The target, an S-adenosyl-L-methionine-dependent methyltransferase from an unclassified Mesorhizobium: MEDASPSRTALRVARLRALHQFSPQAALFRDRCALAILGEAAPNAGELSQEDEHGRRMRLFVASRDRLAEDWLSAAVRRGVRQVVVLGAGLDTFALRNPYPDLAVFEVDHPATQAWKRQRIAEAGLAEPAGAAFVPVDFERQSLAGELAAAGLKTTEPGFFIWLGVVPYLTREAIFATLGYIAGLPGSL

The starting design, a 67-residue minibinder: MIEYSDDPKERLKRFIYNLIGSNGFDIYMFAEDNGMSKEDKEEKLKEWMELAEELKKSFFKMIEERQ

Predicted complex (target, then binder):
Amino acid sequence: MEDASPSRTALRVARLRALHQFSPQAALFRDRCALAILGEAAPNAGELSQEDEHGRRMRLFVASRDRLAEDWLSAAVRRGVRQVVVLGAGLDTFALRNPYPDLAVFEVDHPATQAWKRQRIAEAGLAEPAGAAFVPVDFERQSLAGELAAAGLKTTEPGFFIWLGVVPYLTREAIFATLGYIAGLPGSL
Amino acid sequence: MIEYSDDPKERLKRFIYNLIGSNGFDIYMFAEDNGMSKEDKEEKLKEWMELAEELKKSFFKMIEERQ
């Protein structure tokens, strides 16, 4: 059984996202929730001034991949997509910052990680978004298709999938089942 | 400039390329979280890239069989 705590990787990625907000390049990816969701684990501006070249590259990579994912999502929304599925959401904050009032957000993650995220949101005094569904899925034991359907995903309508992490932690069987599901959706993605 | 292609096969191809690149970064974070040496990190990335090539080939086949 996996630990109820979030993965150290998810925390490190979230800290890099938050640290980026102090940077002269913050405009590359602004995230008003990045520091708050971390609470006492949040970095401060002094940590940025102590960043070495390796740390800088890691931080800019995280900011860039988050920006690109949200830019691709924006393009999909402009073309009429009204559902986004975030697989392996970790401490990602898009659902808390969603600027699209008609866009439904489905966050999929392992039950333990998702419970931790929801605890973090509550402790930070952030409101859980009304237009988001938190869909706990153990990819090794549960049907992604079934859990998304139960949460209200409409497979006959367009949907946009984001899967930035978690894949290396899964078995081959779980990865291929998930890819097969996505590839099989009618005209969506 | 980011474009949402009218071709669902092109969108699926973009999805798998993005998945491979982004999750490769997470392998690096996993390796650091476990205190791996430089050599062990490189081996983990190599294992990921071998799996990623297999995932890409299988996913492209799934896409082509969808007509």

The site centers on a target loop, Trp163 to Val166, flanked by hydrophobic patches and arginines. The binder's first helix runs across this loop, its second lies along the target helix bearing Arg172 and Phe176, and its N-terminal tail reaches target Trp72 and Arg79. Every structure and binding outcome here is computed, and none is measured.

## Trial 1

What follows from p.Phe15Tyr + p.Glu32Lys + p.Arg66Glu?

Prediction: The design ranks far worse. It has no reliably modelled placement, so its contacts are unknown. Plausibly, a hydroxyl suits Phe15's hydrophobic pocket (target Phe161, Trp163, Ile182) poorly, or lysine is repelled by target Arg12, formerly Glu32's salt-bridge partner.

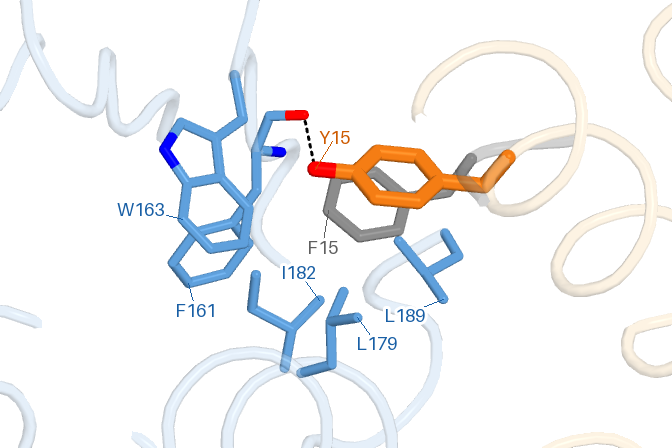
The p.Phe15Tyr change near target Phe161, Trp163 and Ile182, with the old side chain gray, the new orange and target residues blue. Dashes in these pictures mark polar contacts in a single prediction; the text follows the consensus of the predictions, so the two can differ.

## Trial 2

How does p.Arg14Glu + p.Leu51Val fare?

Prediction: Predicted affinity is much lower. Glu14 still meets target Trp72, but the shorter Val51 leaves target Arg172 and only grazes Phe176. Binder Asn23 also loses its hydrogen bond to the target's Trp163 backbone. Either change could be responsible.

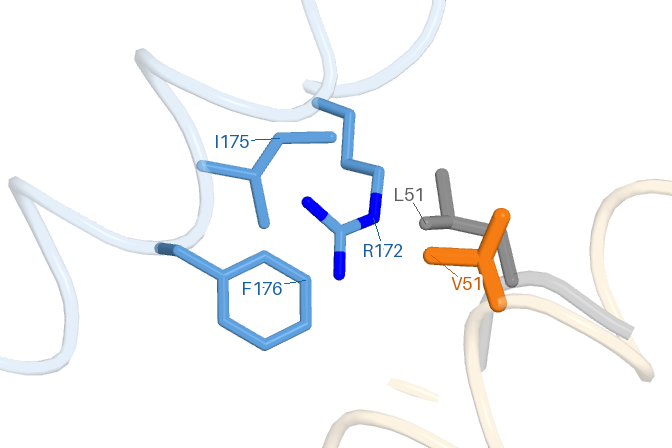
The p.Leu51Val change beside target Arg172, Ile175 and Phe176.

## Trial 3

What does p.Glu32Ile + p.Asp33Gln do?

Prediction: It is expected to reduce affinity. Both original acids, on the first helix, form salt bridges with target Arg12. Ile32 hardly reaches it, while Gln33 hydrogen-bonds to target Ser5 and Thr9 instead. These neutral bonds apparently cannot replace the charge pairing.

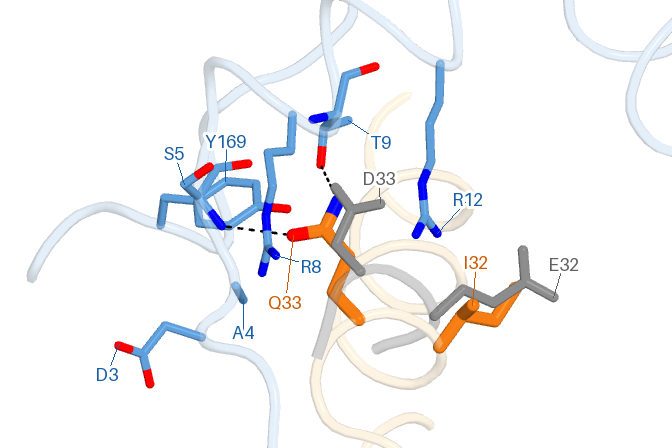
The p.Glu32Ile + p.Asp33Gln changes near target Ser5, Arg8, Thr9 and Arg12.

## Trial 4

Where does p.Leu19His + p.Ser22Thr rank?

Prediction: Worse than the incumbent. His19 gains a hydrogen bond to the target's Trp163 backbone but gives up leucine's contact with Val167. Ser22 hydrogen-bonds to target Arg65 and the Leu164 backbone, whereas Thr22 holds no lasting contact. Perhaps its extra methyl fits badly against the loop.

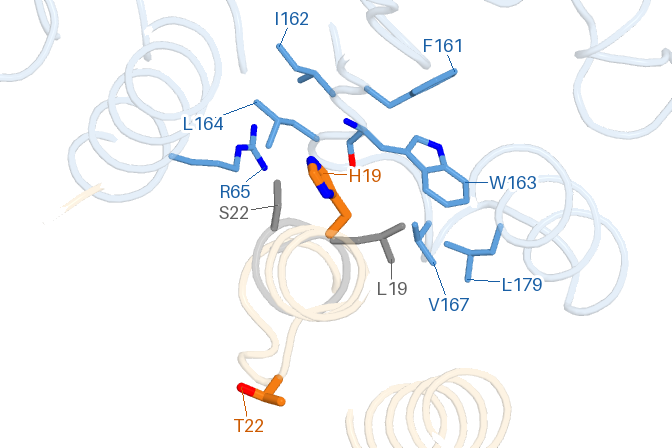
The p.Leu19His + p.Ser22Thr changes near target Arg65, Trp163, Leu164 and Val167.

## Trial 5

What comes of p.Leu12Tyr + p.Asp26His + p.Leu55Pro?

Prediction: The combination is predicted to diminish binding sharply. Tyr12 retains the contact with target Leu189. His26 trades a salt bridge with target Arg65 for a hydrogen bond, and Pro55 loses target Leu179. Proline lacks a backbone NH, so it may also disrupt the second helix.

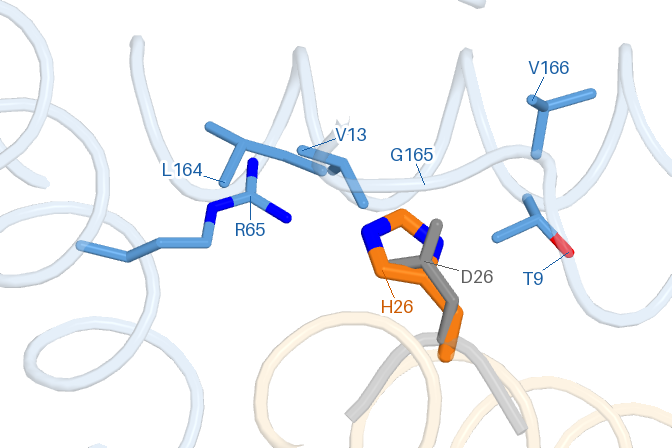
The p.Asp26His change near target Thr9, Arg65 and Gly165.

## Trial 6

How does p.Tyr28Phe + p.Met29Gln compare?

Prediction: It ranks about level, and the incumbent stays. Phe28 keeps tyrosine's contacts with target His54 and Met58, suggesting the hydroxyl is dispensable. Gln29 leaves target Val13 and Met58 but hydrogen-bonds to Arg12, possibly an even exchange.

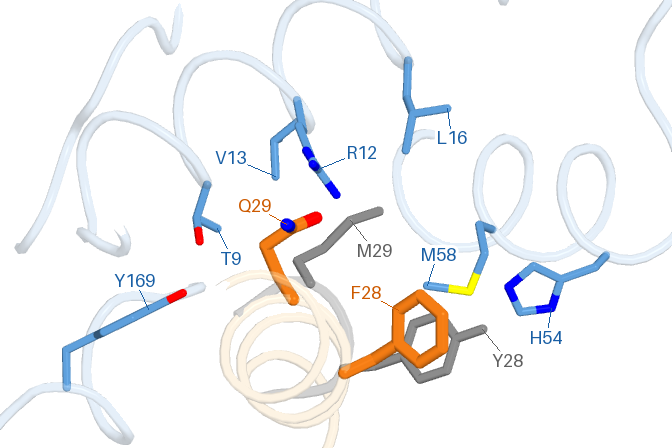
The p.Tyr28Phe + p.Met29Gln changes near target Arg12, Val13, His54 and Met58.

## Trial 7

What about p.Ser22Ala + p.Asn23Phe + p.Arg66Phe?

Prediction: This ranks far worse, and the binder's position becomes uncertain. In the incumbent, Asn23 hydrogen-bonds to the target backbone at Trp163, Val166 and Val167, and Arg66 does so at Ala183. None of the new side chains can form such bonds, a likely part of the cost.

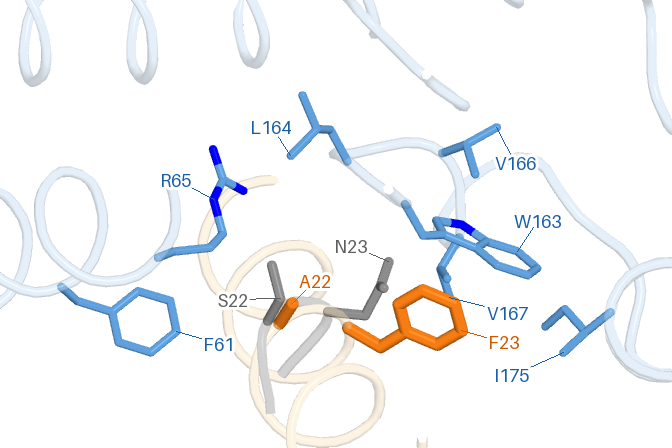
The p.Ser22Ala + p.Asn23Phe changes near target Arg65, Trp163, Leu164 and Val167.

## Trial 8

What is the effect of p.Arg11Lys + p.Asn23Gln?

Prediction: It is expected to reduce affinity greatly. Lys11 moves a hydrogen bond from the target's Leu189 backbone to Gly187. Gln23 still bonds to target Trp163 and Val167 but loses Gly165, Val166 and Pro168. Although it keeps the amide, glutamine may be too long for this loop.

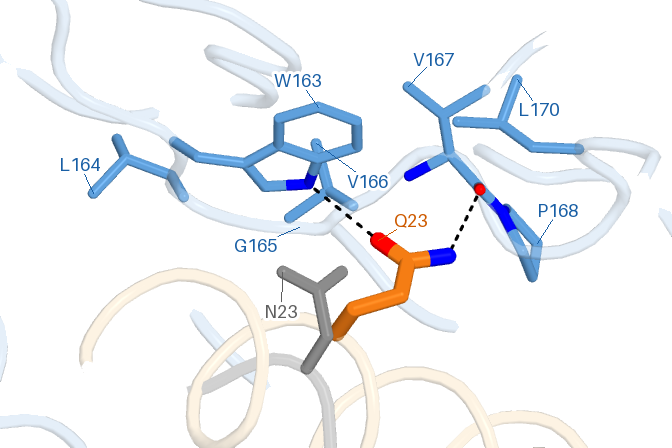
The p.Asn23Gln change beside the target stretch from Trp163 to Pro168.

## Trial 9

How does p.Phe25Trp + p.Glu54Asp turn out?

Prediction: Predicted affinity is far lower. The bulkier Trp25 keeps target Met58 and Phe61 but loses Val62. The shorter Asp54 preserves the salt bridge with target Arg172 but no longer rests against Phe176. Side-chain shape may matter at either position, even when the chemistry is conserved.

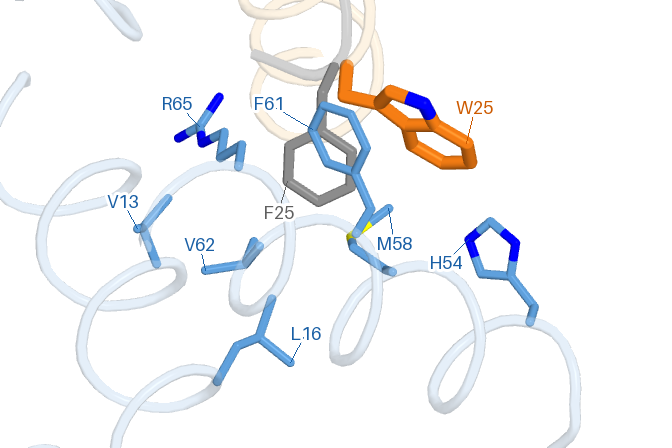
The p.Phe25Trp change near target Met58, Phe61 and Val62.

## Trial 10

What happens with p.Tyr4Leu + p.Ser58Glu?

Prediction: The design ranks better and becomes the incumbent. In the tail, Leu4 gains target Trp72 while giving up Val81, Leu189 and tyrosine's hydrogen bonds. Binder Met1 and Ile2 now engage target Arg78. Glu58, like serine, touches target Phe176. A reseated tail may help, as may glutamate's greater helix propensity, but neither change is tested alone.

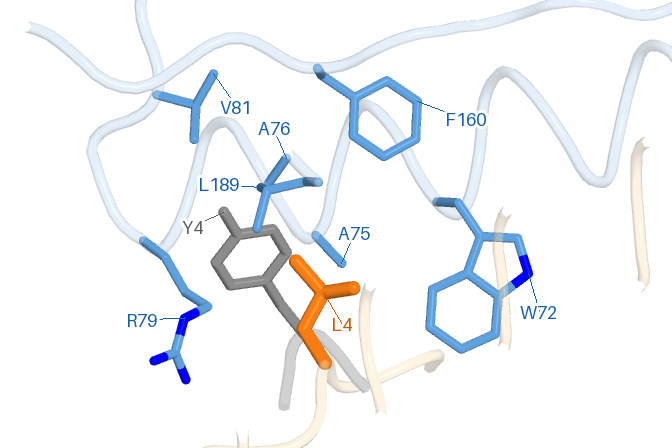
The p.Tyr4Leu change near target Trp72, Ala75, Ala76 and Arg79.

## Trial 11

How does p.Asp6Lys + p.Ile27Thr + p.Leu51Phe perform?

Prediction: It is predicted to boost binding, and all three changes are carried forward. Lys6 forfeits a salt bridge with target Arg79, and Thr27 only brushes target Pro168. However, Phe51 lies against target Arg172, Ile175 and Phe176, where leucine's contact is marginal. Better filling of this patch is a plausible explanation, consistent with the smaller valine in trial 2, though unproven.

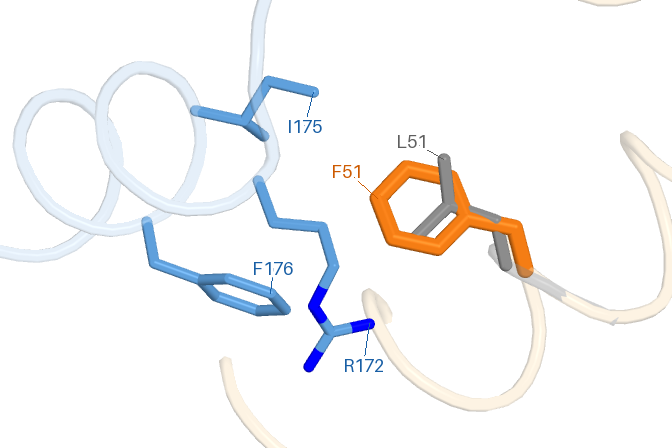
The p.Leu51Phe change beside target Arg172, Ile175 and Phe176.

## Trial 12

What results from p.Ile2Pro + p.Arg11Gln + p.Asn23Gly?

Prediction: Predicted affinity is lower. Pro2 keeps target Asp71 and Trp72 but loses the backbone bond to Arg78. Gln11 removes a positive charge near target Arg79. Any relief is probably outweighed because Gly23, having no side chain, loses asparagine's bonds to the target backbone.

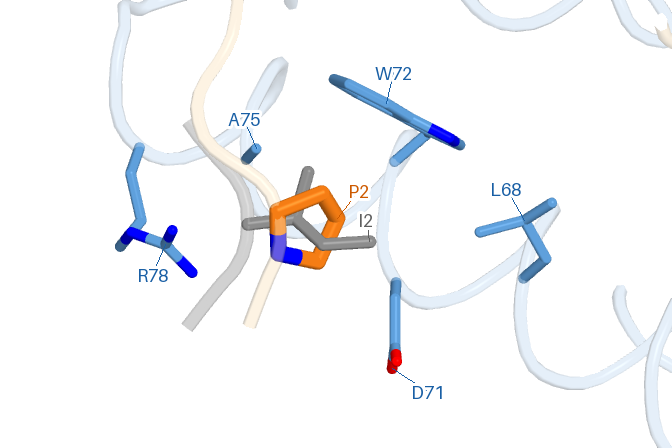
The p.Ile2Pro change near target Asp71, Trp72 and Arg78.

## Trial 13

Where does p.Arg14Gln + p.Gly24Leu + p.Phe30Lys land?

Prediction: Expected affinity is essentially unchanged, and the incumbent stays. Gln14 keeps target Trp72 but loses Phe160. Position 24 makes no persistent target contact with either residue. Lys30 leaves target Ala4, stays against Tyr169 and hydrogen-bonds to the Pro168 backbone. These positions seem tolerant, unless their effects cancel.

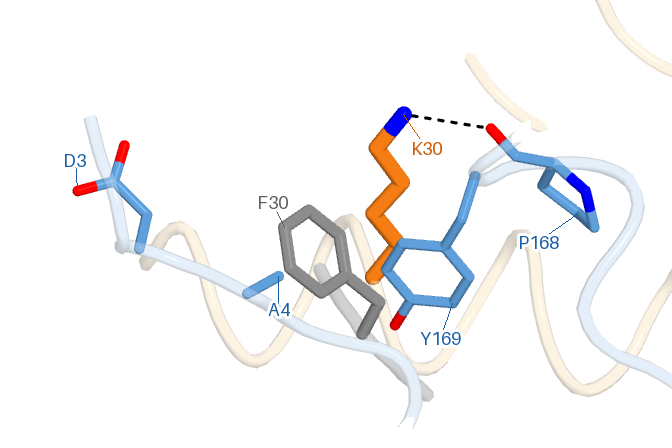
The p.Phe30Lys change near target Ala4, Pro168 and Tyr169.

## Trial 14

What does p.Arg14Gln + p.Asn23Gly + p.Asp26Glu bring?

Prediction: It ranks worse. Gln14 again loses target Phe160, and Gly23 scarcely meets target Pro168. The longer Glu26 keeps the salt bridge with target Arg65, reaches Gly165 and Pro168, and hydrogen-bonds to the Val166 backbone, taking over some of Asn23's former contacts.

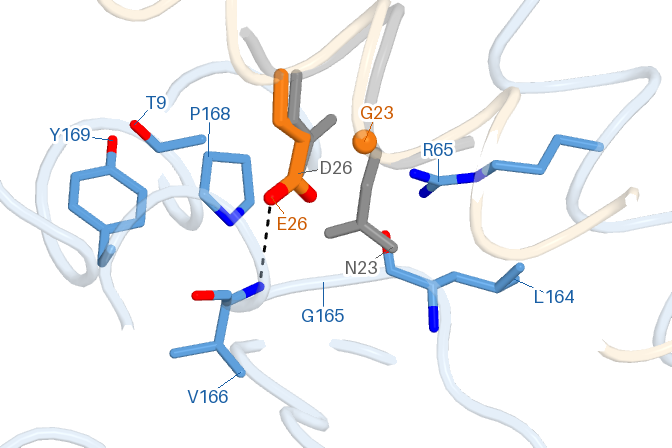
The p.Asn23Gly + p.Asp26Glu changes near target Arg65, Gly165, Val166 and Pro168.

## Trial 15

And p.Arg14Gln + p.Asn23Gly, with Asp26 retained?

Prediction: This is predicted to diminish binding greatly. Asn23's bonds disappear again, and binder Ser22 loses target Leu164. Trial 14 differs only by Glu26, so glutamate appears to cushion the loss, probably by reaching the vacated loop. Since Gln14 is tolerated in trial 13, Gly23 is the likelier cause.

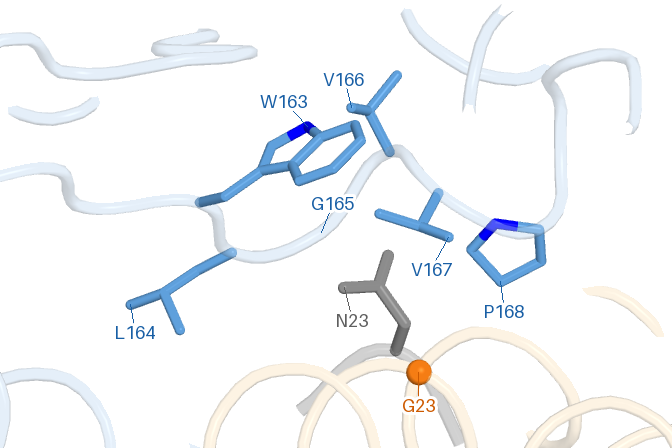
The p.Asn23Gly change beside the target stretch from Trp163 to Pro168.

## The final design

The best design, from trial 11, carries p.Tyr4Leu + p.Asp6Lys + p.Ile27Thr + p.Leu51Phe + p.Ser58Glu. It ranks far better than the start, and its interface is modelled with confidence.

Its sequence: MIELSKDPKERLKRFIYNLIGSNGFDTYMFAEDNGMSKEDKEEKLKEWMEFAEELKKEFFKMIEERQ

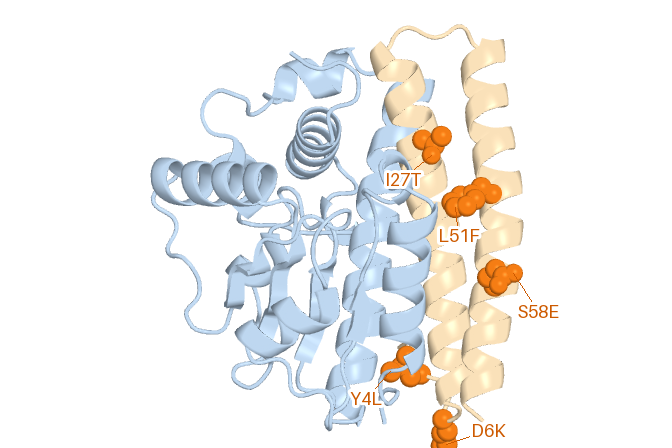
The final complex, with the target pale blue, the binder pale orange and side chains that differ from the start as orange spheres.

## What the target wants

The predictions favor small polar side chains at the central loop: binder Ser22 and Asn23, hydrogen-bonding to the target backbone. Every design replacing either ranks worse, though always with other changes present. They also favor acids facing target arginines: Asp26 at Arg65, Glu32 and Asp33 at Arg12, and Glu54 at Arg172. The salt bridge to target Arg79 appears dispensable.

Around these, the favored binder has fitted hydrophobic groups: Phe15 and Leu19 at target Trp163, Phe25 at target Phe61 and Val62, Phe51 and Leu55 at target Phe176, and Leu4 at target Trp72. Binder positions 24 and 28 to 30 look more forgiving.

The predictions argue against lengthening or removing Asn23's side chain, neutralizing or reversing the acids facing target Arg12, shrinking binder position 51, and placing proline within the second helix.